Substitutions in an antibody Fv against a carboxymuconolactone decarboxylase family protein

The target is a carboxymuconolactone decarboxylase family protein from Actinomycetes, and the sequence may be one domain of it. The site combines several helices with neighbouring loops.

Target: MSDERRKRGMETMGRVYAWGTVPDLPGDYFDITASHLFGDIWNREGLSVRDRRLLLFGAIAALGEASVLPVQIDAALANDELSADQLREIAIFLTHYIGWPRGAAFNNLVEARISSHKGSGTQQEFPGPKS

Starting Fv: VH: QVQLQESGAELVRPGASVKLSCKASGYLSPDAFYNWVKQRPGQGLEWIGNIHADSGKTNYNQKFKDKATLTVDKSSNTAYIQLSSPTSEDSAVYYCTRDEVTEIYWGQGTTLTVSA VL: DIQLTQSPALMSASPGEKVTMTCSASSSIYNVYWYQQKPRSSPKPWIYLAFVLASGVPARFSGSGSGTSYSLTISSMEAEDAATYYCQQGTRASQTFGGGTKLELK

Numbering runs sequentially along each chain, and binder residues are marked VH or VL. In the starting model, CDR-H3 and the VL loops meet the target's A18–L25 loop, while VL also reaches helices bearing target P70, A78 and R113. All structures and binding effects here are computed estimates that experiments would have to confirm. Each variant is compared with the incumbent, the best design so far.

1. VL S94T ranks far worse. VL S94, in CDR-L3, has no steady target contact, and the threonine variant cannot be placed reliably on the target. A β-branched residue may disturb the loop's shape, but the contacts do not explain the result.

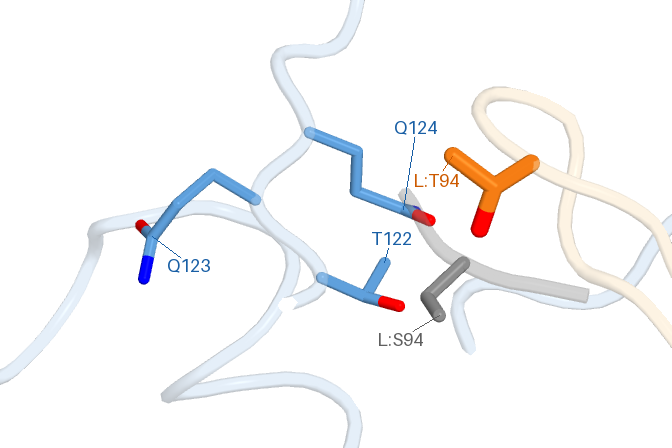
VL S94T near target T122, Q123 and Q124, with the old side chain gray, the new one orange and target residues blue. Here and below, any dashes link polar atoms that lie close in one sampled model; the text follows the consensus of the predictions, so the two can differ.

2. VL V52G is predicted to bind more weakly. The CDR-L2 valine rests against target P23 and L25, whereas glycine only grazes L25. VH T102 also trades its contact with target D24 for one with M10. Removing the side chain probably leaves a small hydrophobic patch uncovered.

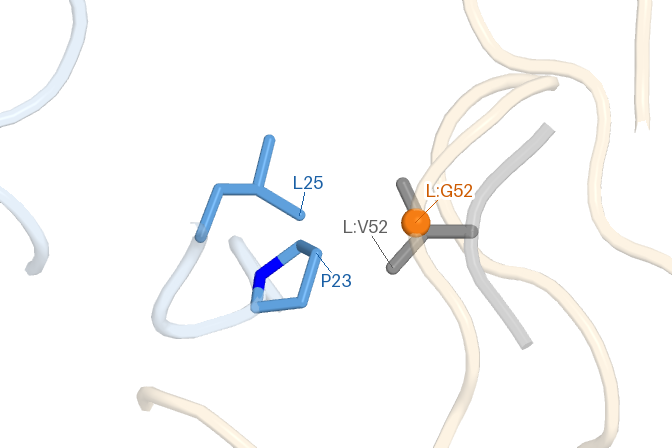
VL V52G with target P23 and L25.

3. VH T102S comes out far behind in the prediction. The CDR-H3 threonine lies against target D24, and with serine the model finds no dependable binding mode. Serine keeps the hydroxyl, so the missing methyl may matter for packing or loop shape.

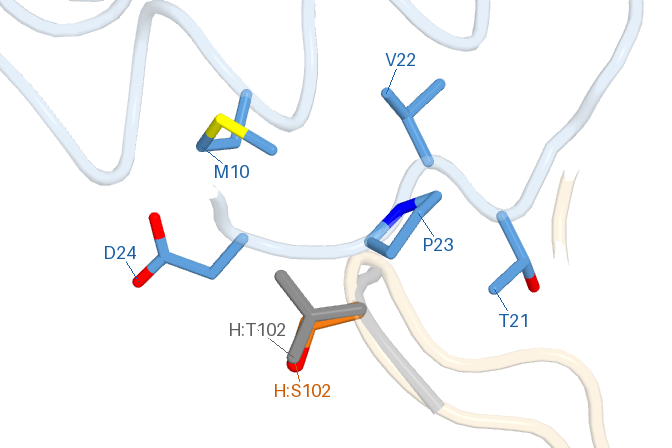
VH T102S laid onto the incumbent's pose, with target M10 and T21–D24.

4. VH E103Q ranks much worse. This CDR-H3 glutamate only brushes target T21, yet the neutral amide leaves the Fv's placement uncertain. The charge may help organize the loop, since so light a contact hardly accounts for the loss.

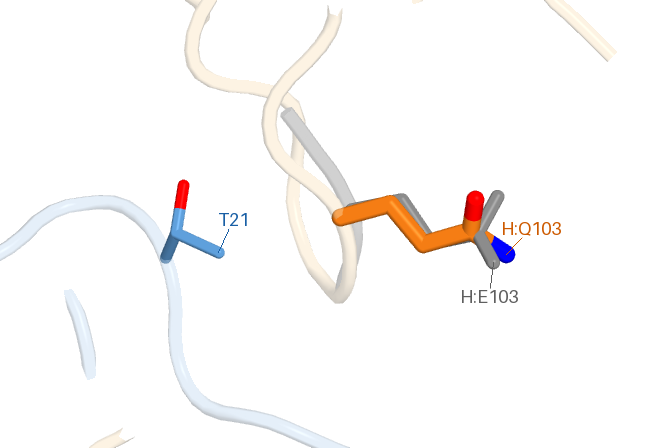
VH E103Q with target T21.

5. VL Y48R is expected to reduce affinity sharply. The framework tyrosine covers target T21 and P23, while the arginine variant yields no trustworthy complex. Aromatic rings sit well against proline, and a flexible, charged chain is probably a poor replacement.

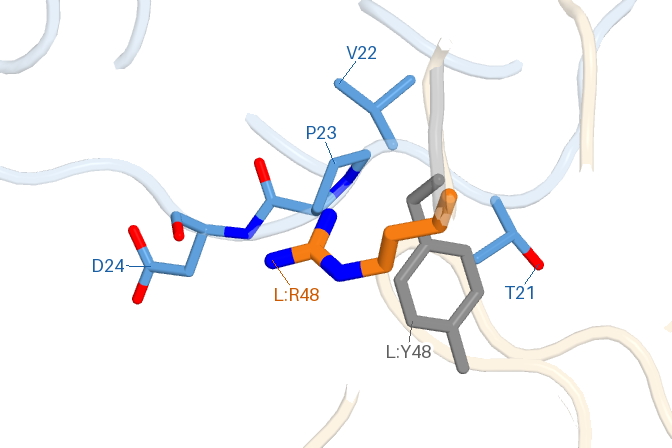
VL Y48R laid onto the incumbent's pose, with target T21–D24.

6. With VL L49S, the modelled interaction gets much weaker. The CDR-L2 leucine touches target W19 and P23, and the serine variant has no well-defined position on the target. A small polar side chain likely offers these rings too little nonpolar surface.

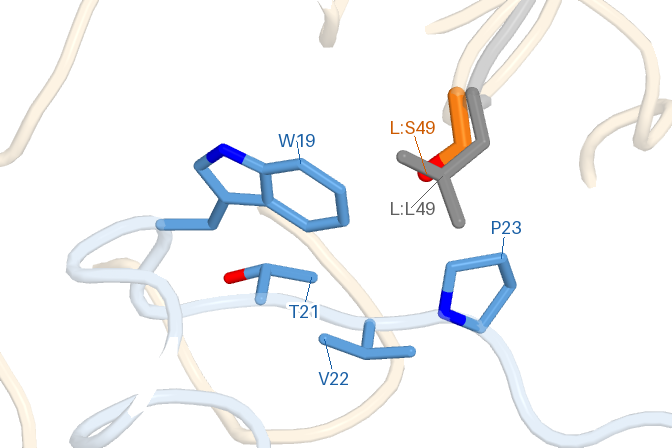
VL L49S laid onto the incumbent's pose, with target W19 and T21–P23.

7. VL Y30F comes out ahead in the prediction and becomes the incumbent. Both rings, at this CDR-L1 position, lie against target P70 and V71, while VL R92 loses its contact with target R15. No new contact explains the gain, but dropping the hydroxyl may avoid the cost of desolvating it beside a nonpolar patch.

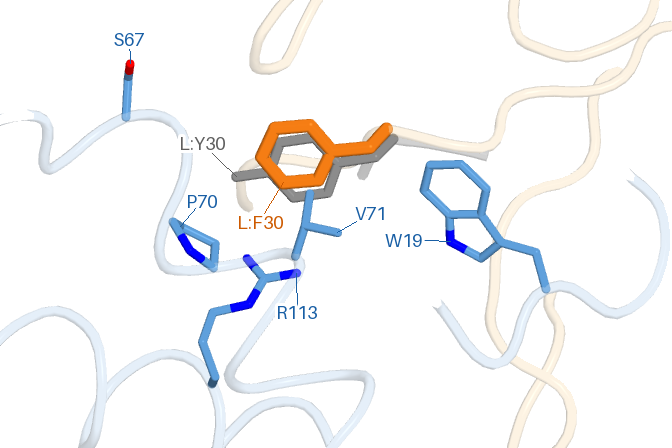
VL Y30F with target W19, S67, P70, V71 and R113.

8. VH S55D ranks about level with the incumbent and is not kept. Neither serine nor aspartate holds a steady target contact from this CDR-H2 position, so the added charge apparently has little to act on.

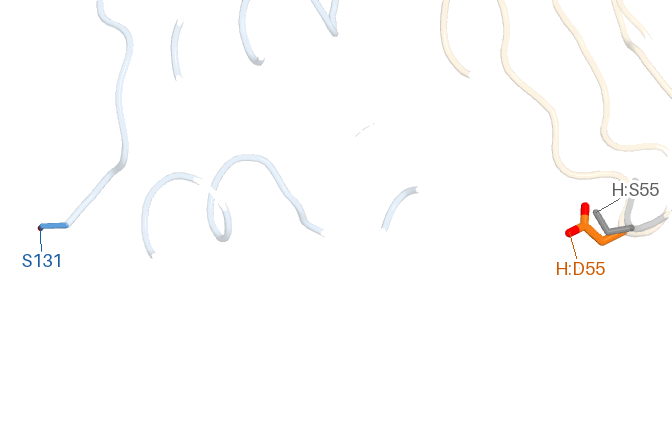
VH S55D with target S131.

9. VL A93R is predicted to bind more tightly and is carried forward with VL Y30F. The CDR-L3 alanine touches only target A78. Arginine preserves that contact, hydrogen-bonds to the backbone of target L77 and forms a salt bridge with target D80. Its length and positive charge appear well matched to this acidic spot at the end of a helix.

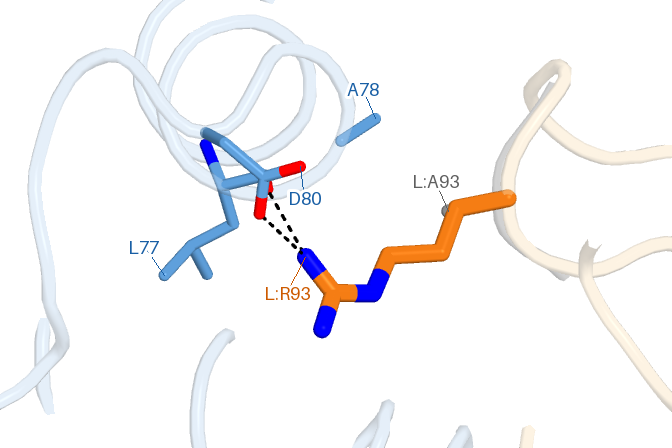
VL A93R with target L77, A78 and D80.

10. VL T91W falls far behind in the prediction. The CDR-L3 threonine sits against target A18 and A78, and with tryptophan the binding geometry becomes unreliable. The space beside these alanines is probably too tight for an indole.

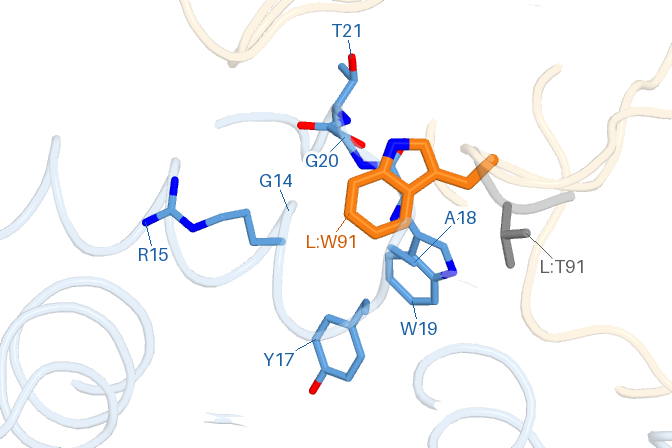
VL T91W laid onto the incumbent's pose, with target G14, R15 and Y17–T21.

11. VH T102S, now in the VL Y30F/A93R background, ranks worse. Here threonine and serine alike only skim target M10 and T21–D24, so the contacts do not explain the difference. The penalty is smaller than before but again suggests a role for the methyl, perhaps in shaping CDR-H3.

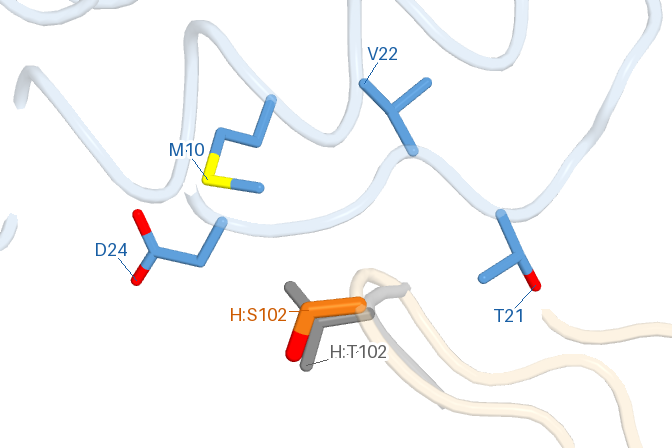
VH T102S with target M10, T21, V22 and D24.

12. VL T91L is expected to reduce affinity greatly. Threonine's fit against target A18 and A78 gives way to a complex the model cannot settle. Leucine, like tryptophan, adds bulk and removes the hydroxyl, and either change could be responsible.

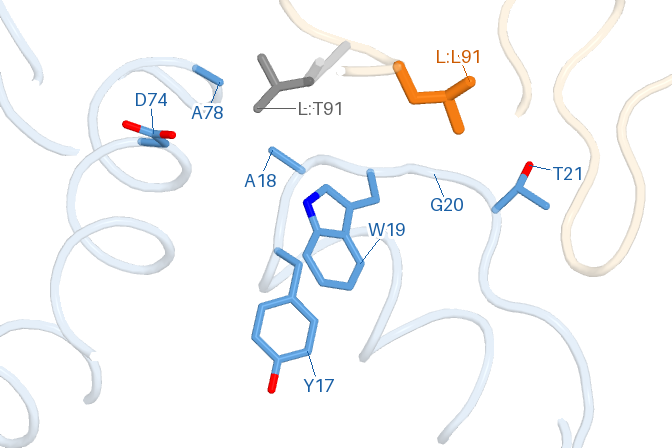
VL T91L laid onto the incumbent's pose, with target Y17–T21, D74 and A78.

13. The modelled interaction gets weaker with VH D31Y. The CDR-H1 aspartate lies against target R15 and forms a salt bridge with it. Tyrosine gives up both and leans on target E11 instead, which apparently does not make up for the lost charge pair.

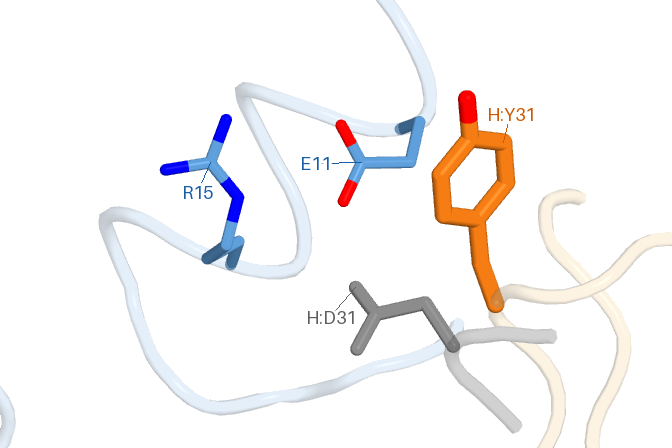
VH D31Y with target E11 and R15.

14. VL L49F is expected to enhance affinity and becomes the incumbent. Phenylalanine keeps leucine's contacts with target W19 and P23, and its flat face plausibly suits their rings better. The surroundings shift as well: VH D99 meets target G20, VH T102 meets target V22, and VL D1 hydrogen-bonds to target S120. Meanwhile VH E100 loses its backbone hydrogen bond to target T21, and VL Y48 comes away from target T21 and P23, so the gain may not be purely local.

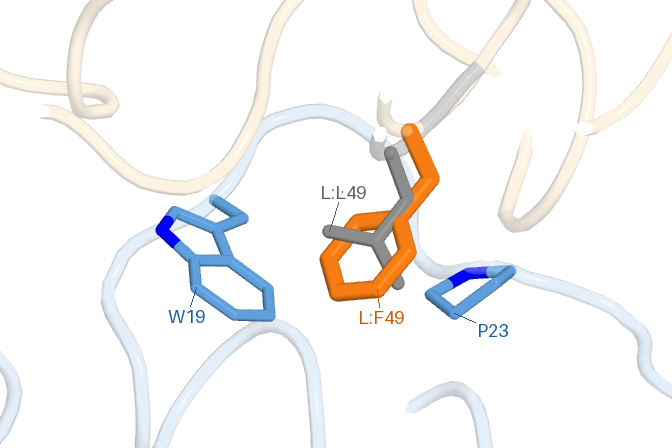
VL L49F with target W19 and P23.

The best design overall carries VL Y30F/L49F/A93R. It ranks far better than the start, and its interface is predicted with confidence.

Final Fv: VH: QVQLQESGAELVRPGASVKLSCKASGYLSPDAFYNWVKQRPGQGLEWIGNIHADSGKTNYNQKFKDKATLTVDKSSNTAYIQLSSPTSEDSAVYYCTRDEVTEIYWGQGTTLTVSA VL: DIQLTQSPALMSASPGEKVTMTCSASSSIFNVYWYQQKPRSSPKPWIYFAFVLASGVPARFSGSGSGTSYSLTISSMEAEDAATYYCQQGTRRSQTFGGGTKLELK

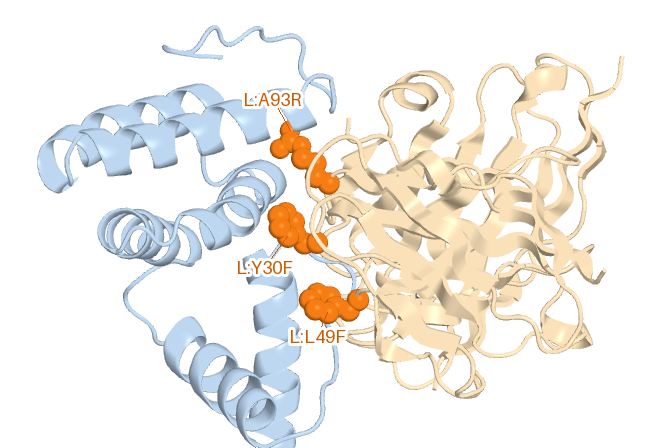
The final complex, with the target pale blue, the binder pale orange and side chains that differ from the start as orange spheres.

The predictions favor nonpolar cover for the target's nonpolar patches: phenylalanine at VL 49 against target W19 and P23, phenylalanine at VL 30 against target P70 and V71, and valine over glycine at VL 52. They also favor complementary charges, with aspartate at VH 31 facing target R15 and arginine at VL 93 facing target D80. In the final model, VH V101 and VL R92 hold the target loop through backbone hydrogen bonds to V22 and A18, respectively, and VL N31 and Y33 bond to target T21, though none of these positions is varied.

Threonine is preferred at VL 91, beside target A18 and A78, and at VH 102. The changes to avoid are bulky hydrophobic residues at VL 91, serine at VL 49 or VH 102, and arginine in place of VL Y48. VL S94 and VH E103 are also best retained, since even conservative substitutions at these positions carry large predicted penalties despite little direct contact with the target.